# Side-chain chemistry at a nanobody interface with a Clp R domain

A surface that mixes hydrocarbon with charge poses a double problem: a binder must cover the nonpolar groups without stripping water from polar ones that it cannot pair. The site considered here, on a Clp R domain-containing protein from Actinomycetes, was of this kind, with aliphatic and aromatic residues lying among arginines on helices and loops.

Target sequence: MLVLDRLIAKSPFAVVVTAALEESRRRGDRRLGTEHLLLGLLHDPDSALALGIGLAEARAALDRLDRAALAALGIEVEGLRPAEVPARRGKLTLGAFTSGARAVVNEAIGGTPRPRDPAQLLRVLVKLSPPDPAADLLAELGVDREAVHRWLDSRT

Starting nanobody sequence: QVQLQESGGGLVQAGGSLRLSCKASGILFFLSDMTWYRQAPGKERELVALIDIWGDIDTVDSVKGRFTISRDNVQNTVYLEMNNLKPEDTAVYYCNANDQIKEKNYWGQGTQVTVSS

Structure prediction before any mutation:
């Protein structure tokens, strides 16, 4: 049997964040944002149950939000933004996270190099307000934030 | 306490192979870009190969086809497999971790690679 090096996460927290990386790549997005962290959370069954939504539903909602944003900007974004093309993929991958996503992850890890519980990420994400991309996605999906807070509090 | 520990260096004849390892502790390894650098006597430190958090690889032209970088996020270890070694590959090889969350760089102490004619 061949032993392969791979990008396998060790903890449920790491699994969710790794899933968020995959979601950003699947969409072709340059940077991982709070919306991708939310999609990544939906790979965790407990988080999906708490949110009351599914991954396919959330992916579709994000696509709707992106289409609405492009429509508001018109052809200029689609046809006139060659400078938005990443300059050097794989060679100089700088700033992989948006500032919002980096702040969310940093708060969720709480100073530990080995965070474990995806609920810590969920707790930070549901506190965000528009126009944050994750907050907009939660609103588009009709998530009951009070129910999520009650679920989080009941775990303690 | 962040620690990066390189190993696998040594003396090898030209045409030979070595595999370097760098084990990390005290960081979010899976969210760090990992890079091998080298520094030959009397020269500046230079990038050899990088593997980012998505697993995408960039390798300097002088070692393409001979050196392969890889990572194991379970073992928190980055590797550099070096084949068809040449005397000009002689250097101290350093591991670097760029933590994408804390925006900090960490360095190992280095491991010596010596390639004899």
């Amino acid at each position: 049997m061949l032993v392969l090096d791979r990008l396998i996460a060790k903890s449920p927290f790491a699994v969710v964040v790794t899933a968020a990386l995959e979601e950003s790549r699947r969409r072709g997005d340059r940077r991982l944002g709070t919306e991708h962290l939310l999609l990544g959370l939906l790979h965790d069954p407990d988080s999906a149950l708490a949110l009351g939504i599914g991954l396919a539903e959330a992916r579709a909602a994000l696509d709707r939000l992106d289409r609405a944003a492009l429509a508001a900007l018109g052809i200029e974004v689609e046809g006139l933004r060659p400078a938005e093309v990443p300059a050097r993929r794989g060679k100089l991958t700088l700033g992989a996270f948006t500032s919002g996503a980096r702040a969310v992850v940093n708060e969720a890890i709480g100073g530990t190099p080995r965070p474990r519980d995806p609920a810590q990420l969920l707790r930070v994400l549901v506190k965000l307000s528009p126009p944050d991309p994750a907050a907009d996605l939660l609103a588009e999906l009709g998530v009951d934030r009070e129910a999520v807070h009650r679920w989080l509090d009941s775990r303690t | 306490q962040v620690q990066l520990q390189e190993s696998g260096g040594g003396l090898v004849q030209a045409g030979g192979s070595l595999r370097l390892s760098c084990k990390a502790s005290g960081i979010l390894f899976f969210l760090s870009d990992m890079t091998w650098y080298r520094q030959a006597p009397g020269k500046e430190r230079e990038l050899v190969a990088l593997i980012d958090i998505w697993g995408d690889i960039d390798t300097v032209d002088s070692v393409k086809g001979r050196f392969t970088i890889s990572r194991d996020n379970v073992q928190n270890t980055v590797y550099l497999e070096m084949n068809n070694l040449k005397p000009e590959d002689t250097a101290v090889y350093y591991c670097n971790a760029n933590d994408q969350i804390k925006e900090k760089n960490y360095w190992g102490q280095g491991t010596q690679v010596t390639v004899s004619s």

All structures and binding effects were computed rather than measured, and may be mistaken. Numbering runs sequentially along each chain and follows no antibody scheme.

In the starting model, Leu28 of the binder's CDR1 lay against target Ile109 and Pro115, while binder Phe30 and Leu31 together covered target Ala14, Val17 and Phe97. In CDR2, Ile53, Trp54 and Asp56 engaged the region around target Leu21 and Arg25. In CDR3, Gln100, Ile101 and Glu103 met the target between Ala96 and Asn106. Each candidate was made from the running best, initially this design, and compared with it.

## 1. Ile101Asn

Ile101Asn, in CDR3, was predicted to be severely damaging. Isoleucine had rested on target Phe97, Val105 and Asn106, whereas the variant could not be placed reliably on the target. Asparagine is similar in size but polar, and probably made a poor partner for this largely nonpolar patch.

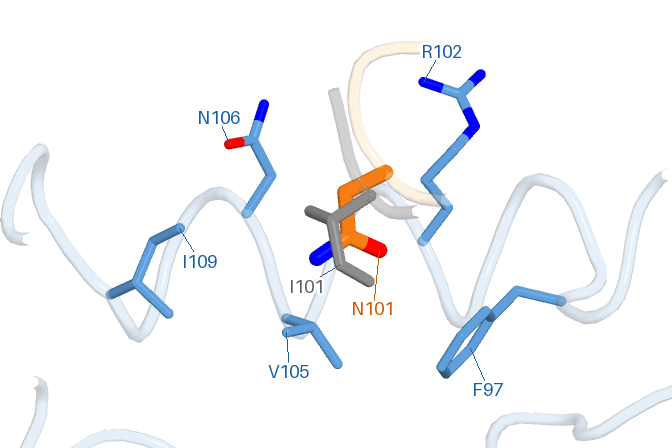
Ile101Asn laid onto the earlier design's pose, with the old side chain gray, the new one orange and target residues, including Phe97, Val105 and Asn106, blue. Each close-up shows one of several predicted models, with close polar atoms joined by dashes; only those that persist from model to model count as bonds in the text.

## 2. Gly26Tyr/Asp52Pro/Ile101Val

The prediction for Gly26Tyr/Asp52Pro/Ile101Val was strongly damaging. Tyr26 in CDR1 only grazed target Pro113, as glycine had, and Val101 kept target Val105 and Asn106 but lost Phe97. The binder shifted, breaking the hydrogen bond from Trp54 to the target Leu21 backbone and the salt bridge from Asp56 to target Arg25. Proline may have distorted CDR2, although its effect was not isolated.

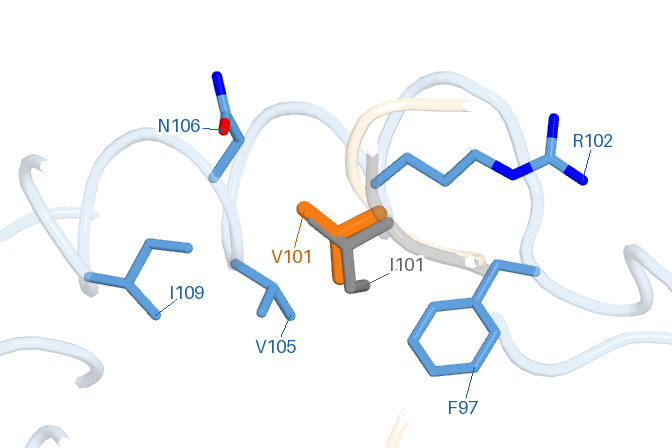
Ile101Val beside target Phe97, Val105 and Asn106.

## 3. Leu28Met/Leu50Trp/Ile53Thr

Leu28Met/Leu50Trp/Ile53Thr was expected to be highly damaging. No dependable bound arrangement emerged, so new contacts could not be assessed. Ile53 had covered target Leu21 and Phe97, which threonine might do less well. A flexible methionine facing target Ile109 and Pro115, or a bulky tryptophan at peripheral CDR2 position 50, could also have contributed.

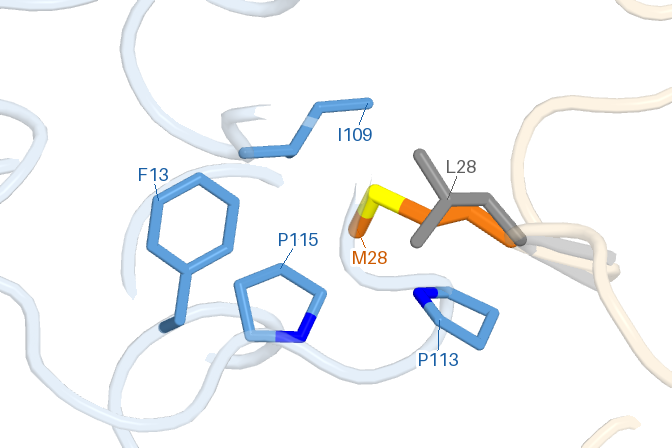
Leu28Met with target Phe13, Ile109, Pro113 and Pro115.

## 4. Leu31Ala

The CDR1 substitution Leu31Ala was predicted to be damaging. Leucine had spanned target Val17 and Phe97, but alanine reached only Phe97. Binder Phe30 gained contact with target Phe13, apparently too little to compensate for the lost nonpolar coverage.

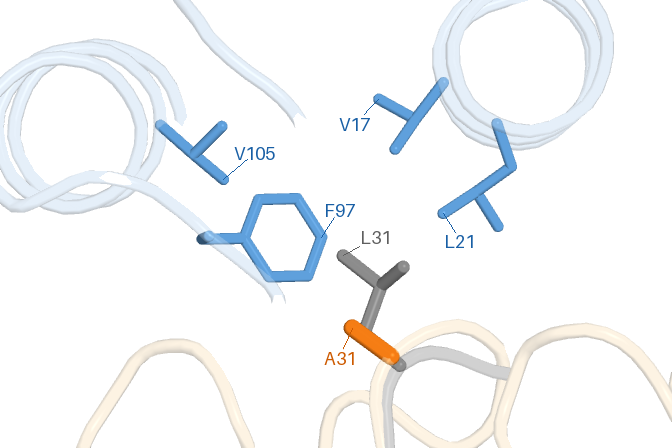
Leu31Ala near target Val17, Leu21, Phe97 and Val105.

## 5. Asp52Asn

Asp52Asn, in CDR2, was predicted to be tolerated, with no clear change, and was not kept. Aspartate had merely brushed target Gly90, and asparagine had no persistent partner. Elsewhere the binder gained contacts with target Leu92 and Leu94 and lost one with Lys10. The charge at binder position 52 therefore seemed dispensable.

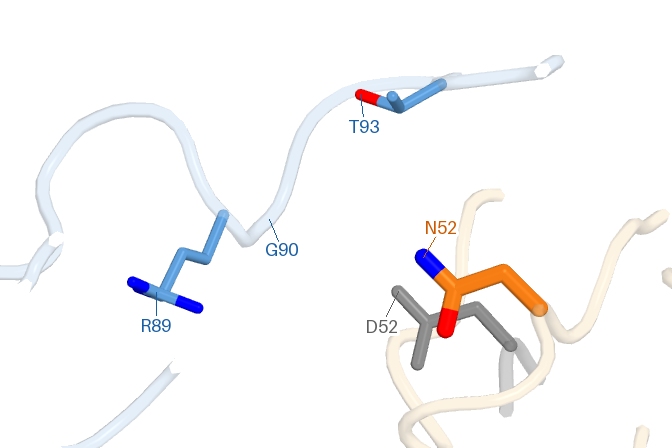
Asp52Asn with target Arg89, Gly90 and Thr93.

## 6. Trp54Ser

Modelling found Trp54Ser, in CDR2, damaging. Tryptophan had lain against target Leu21, Arg25 and Ala96 and hydrogen-bonded to the Leu21 backbone. Serine scarcely reached Leu21 and Arg25, and the binder moved. An indole offers a broad surface together with a hydrogen-bond donor, a combination that a short hydroxyl side chain presumably could not replace.

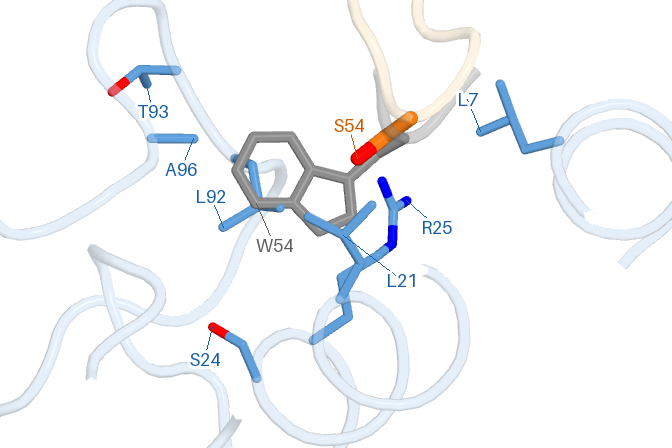
Trp54Ser among target Leu21, Ser24, Arg25 and Ala96.

## 7. Asp33Glu

Asp33Glu, in CDR1, was predicted to be advantageous, and this candidate became the running best. Aspartate had made no lasting contact, and the longer glutamate only skimmed target Leu92. However, binder Trp54 gained a hydrogen bond to target Ser24 and binder Gln100 settled against target Ala96, while framework Val74 left target Lys10. The benefit may thus have been indirect.

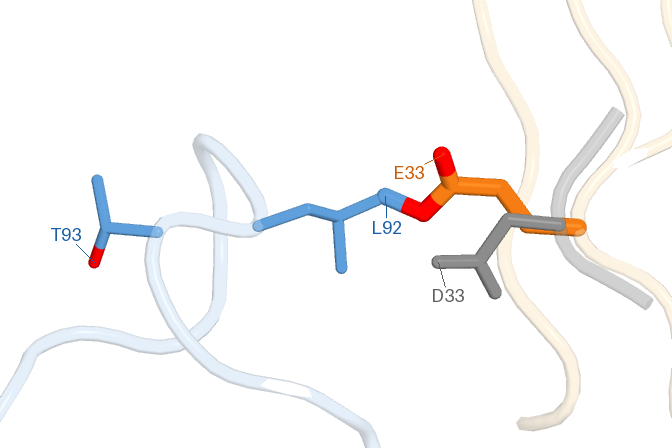
Asp33Glu next to target Leu92 and Thr93.

## 8. Gly26Tyr/Phe30Leu/Asp52Pro

Together, Gly26Tyr/Phe30Leu/Asp52Pro were computed to be severely damaging. Leu30 retained target Ala14 but lost Val17, and neither Tyr26 nor Pro52 held a stable contact. The binder shifted, and CDR2 lost its polar bonds to target Leu21, Ser24 and Arg25. The resemblance to candidate 2 suggested that proline's restricted backbone did not suit this loop, although both candidates also carried Tyr26.

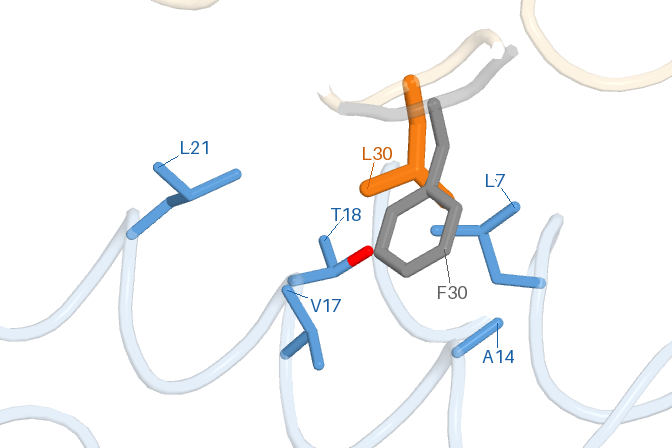
Phe30Leu with target Ala14, Val17 and Thr18.

## 9. Ile101Gln

For Ile101Gln, the predicted effect was strongly damaging. Isoleucine's contacts with target Phe97, Val105 and Asn106, and its backbone hydrogen bond to target Arg102, gave way to a model with no credible placement. Two amides of different length had now behaved alike, pointing to polarity more than reach.

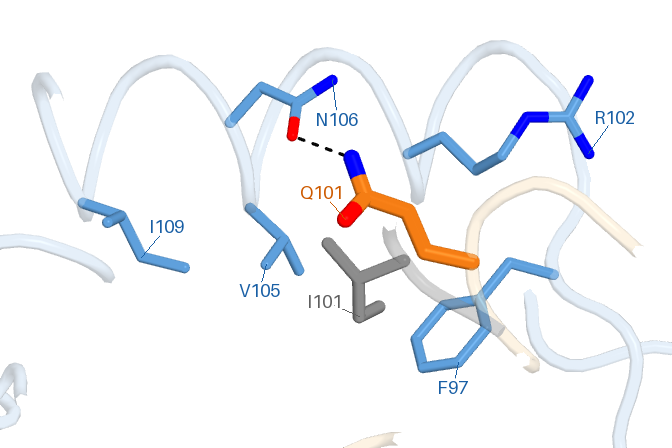
Ile101Gln with target Phe97, Arg102, Val105 and Asn106.

## 10. Leu28Val/Asp58Tyr/Ile101Val

Leu28Val/Asp58Tyr/Ile101Val was predicted to be advantageous, and all three substitutions were carried forward. In the previous running best, Leu28 had rested only on target Pro115, whereas Val28 also met target Ile109 and Pro113. Val101 preserved isoleucine's contacts and added target Ile109. CDR2 position 58 had no steady partner before or after. The compact valines plausibly fitted more closely around target Ile109, but no single substitution could be credited.

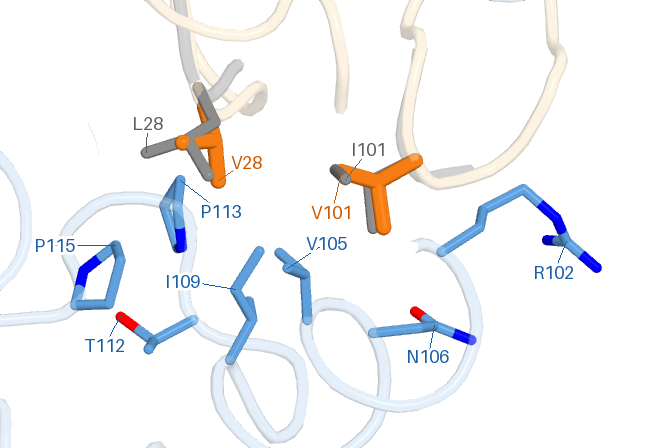
Ile101Val and Leu28Val around target Val105, Ile109, Pro113 and Pro115.

## 11. Phe30Tyr

Phe30Tyr, in CDR1, was modelled as tolerated, leaving the running best unchanged. Tyrosine covered target Ala14 and Val17 as phenylalanine had, although the binder moved and its Leu31 lost contact with target Phe97. The shared ring seemed to matter more than the added hydroxyl.

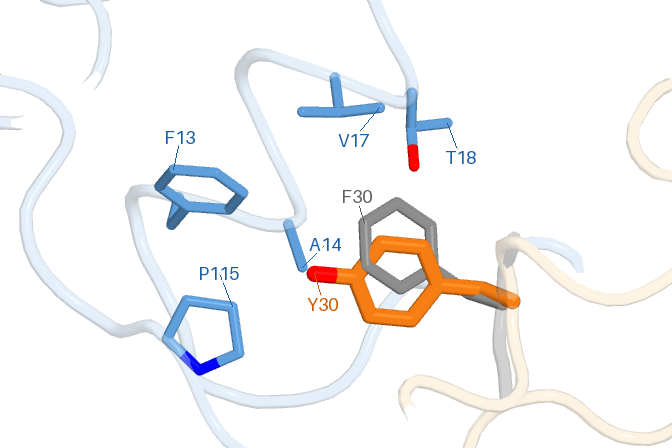
Phe30Tyr beside target Phe13, Ala14 and Val17.

## 12. Gly26Tyr/Phe30Tyr/Ile53Leu

The combination Gly26Tyr/Phe30Tyr/Ile53Leu was predicted to be advantageous and became the running best. Each position kept its partners: Tyr26 grazed target Pro113, Tyr30 covered target Ala14 and Val17, and Leu53 met target Leu21, Ala96 and Phe97. Binder Lys102 gained a hydrogen bond to the target Gly110 backbone, while Leu31 loosened from target Val17 and Val101 from target Ile109. These contacts did not clearly explain the gain, and Phe30Tyr alone had been neutral.

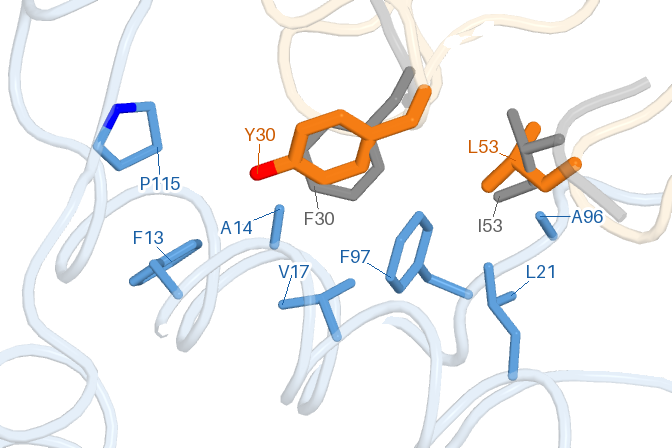
Phe30Tyr and Ile53Leu with target Ala14, Val17, Leu21 and Phe97.

## 13. Tyr26Ser/Leu31Arg/Tyr58Asp

Tyr26Ser/Leu31Arg/Tyr58Asp was expected to be highly damaging. Leu31 had lightly touched target Val17, Phe97, Val105 and Ile109, and arginine now pressed against Phe97. The binder shifted, with Ser26 out of steady contact and Val28 parted from target Pro113 and Pro115, although Asp58 gained a salt bridge to target Lys91. Placing a charge in a nonpolar cluster was a likely cause, though it was not tested alone.

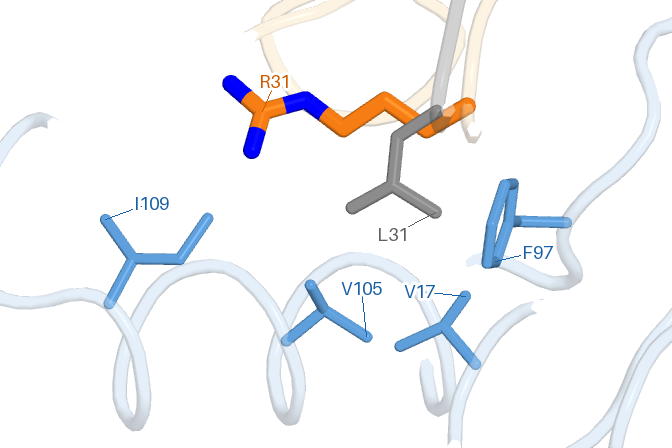
Leu31Arg among target Val17, Phe97, Val105 and Ile109.

## 14. Tyr26Trp

Tyr26Trp was predicted to be tolerated but brought no evident benefit, so tyrosine stayed. The larger ring lay against target Pro113, which tyrosine had only brushed. Aromatic rings often pair well with proline, yet added contact at this edge of CDR1 seemed to count for little.

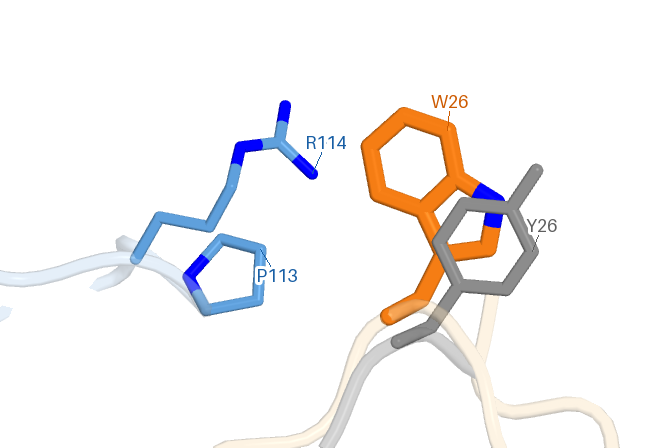
Tyr26Trp next to target Pro113 and Arg114.

## 15. Ile27Val/Leu31Phe/Val101Thr

The computed effect of Ile27Val/Leu31Phe/Val101Thr was severely damaging. Position 27 stayed marginal to target Pro113, and Phe31 made fuller contact with target Val17, Phe97 and Val105. Thr101 kept target Phe97 and Val105 and hydrogen-bonded to target Asn106, but lost the backbone bond to target Arg102. Binder Lys102 lost its bonds to target Asn106 and Gly110. Threonine may have competed with that lysine, or phenylalanine may have crowded the cluster.

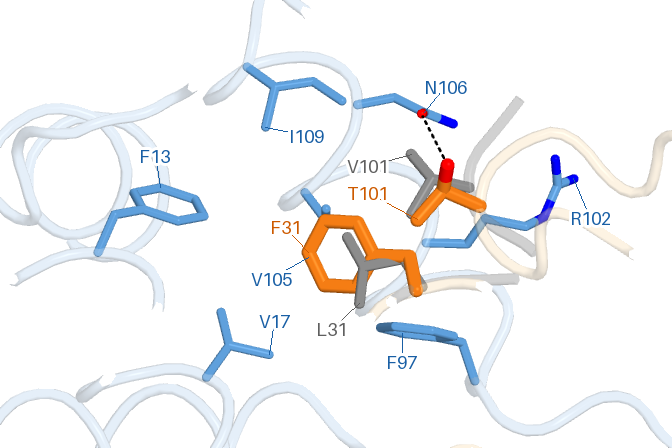
Val101Thr and Leu31Phe with target Val17, Phe97, Val105 and Asn106.

## 16. Val28Ile/Leu53Ile/Trp54Tyr

Val28Ile/Leu53Ile/Trp54Tyr was predicted to be strongly damaging. Both isoleucines kept their predecessors' partners. Tyr54 still lay on target Leu21 and Arg25, but lacked tryptophan's contacts with target Arg88 and Ala96 and its hydrogen bonds to Leu21 and Ser24. Binder Lys102 again lost its hydrogen bonds. Removal of the indole was the likeliest cause, consistent with Trp54Ser, although the other substitutions could have contributed.

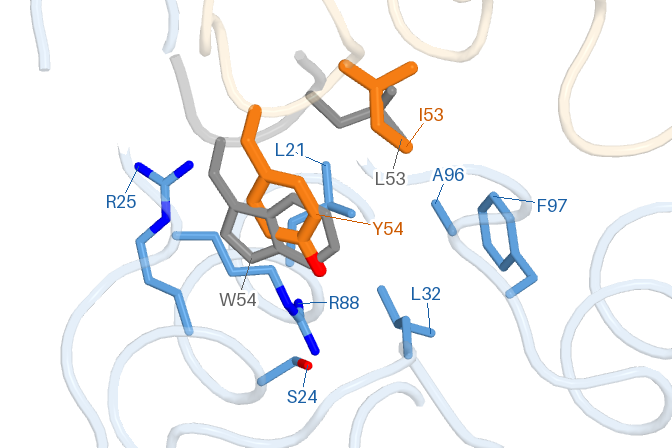
Trp54Tyr and Leu53Ile among target Leu21, Ser24, Arg25, Arg88 and Phe97.

## The resulting design and the preferences of the site

The overall best was candidate 12, which carried Gly26Tyr/Leu28Val/Phe30Tyr/Asp33Glu/Ile53Leu/Asp58Tyr/Ile101Val. It was predicted to be far better than the start, and its interface was modelled with confidence.

Final sequence: QVQLQESGGGLVQAGGSLRLSCKASYIVFYLSEMTWYRQAPGKERELVALIDLWGDIYTVDSVKGRFTISRDNVQNTVYLEMNNLKPEDTAVYYCNANDQVKEKNYWGQGTQVTVSS

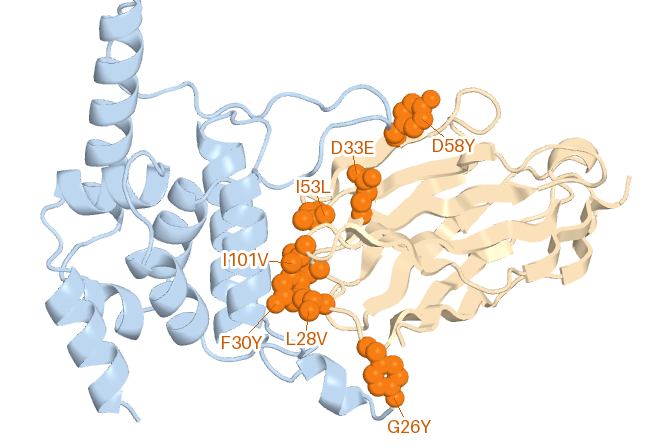
The whole final complex, with the target pale blue, the binder pale orange and side chains that differ from the start as orange spheres.

The predictions favored a nonpolar centre. This meant a small branched aliphatic residue at binder position 101 against target Phe97 and Val105, valine at 28 by target Ile109 and the nearby prolines, an aromatic ring at 30 over target Ala14 and Val17, and leucine at 31 and 53. Tryptophan was preferred at 54, where it supplied both surface and hydrogen bonding.

Around this centre, the favored design paired the target's polar groups. Binder Asp56, Glu103 and framework Asp72 formed salt bridges with target Arg25, Arg102 and Arg6, respectively, and binder Gln100 and Lys102 supplied hydrogen bonds, although none of these positions was varied. Glutamate was preferred to aspartate at 33.

The predictions argued most directly against polar amides at 101 and small side chains at 31 or 54. On the weaker evidence of combined substitutions, they also disfavored proline at 52, arginine or phenylalanine at 31, threonine at 53 or 101, and tyrosine at 54.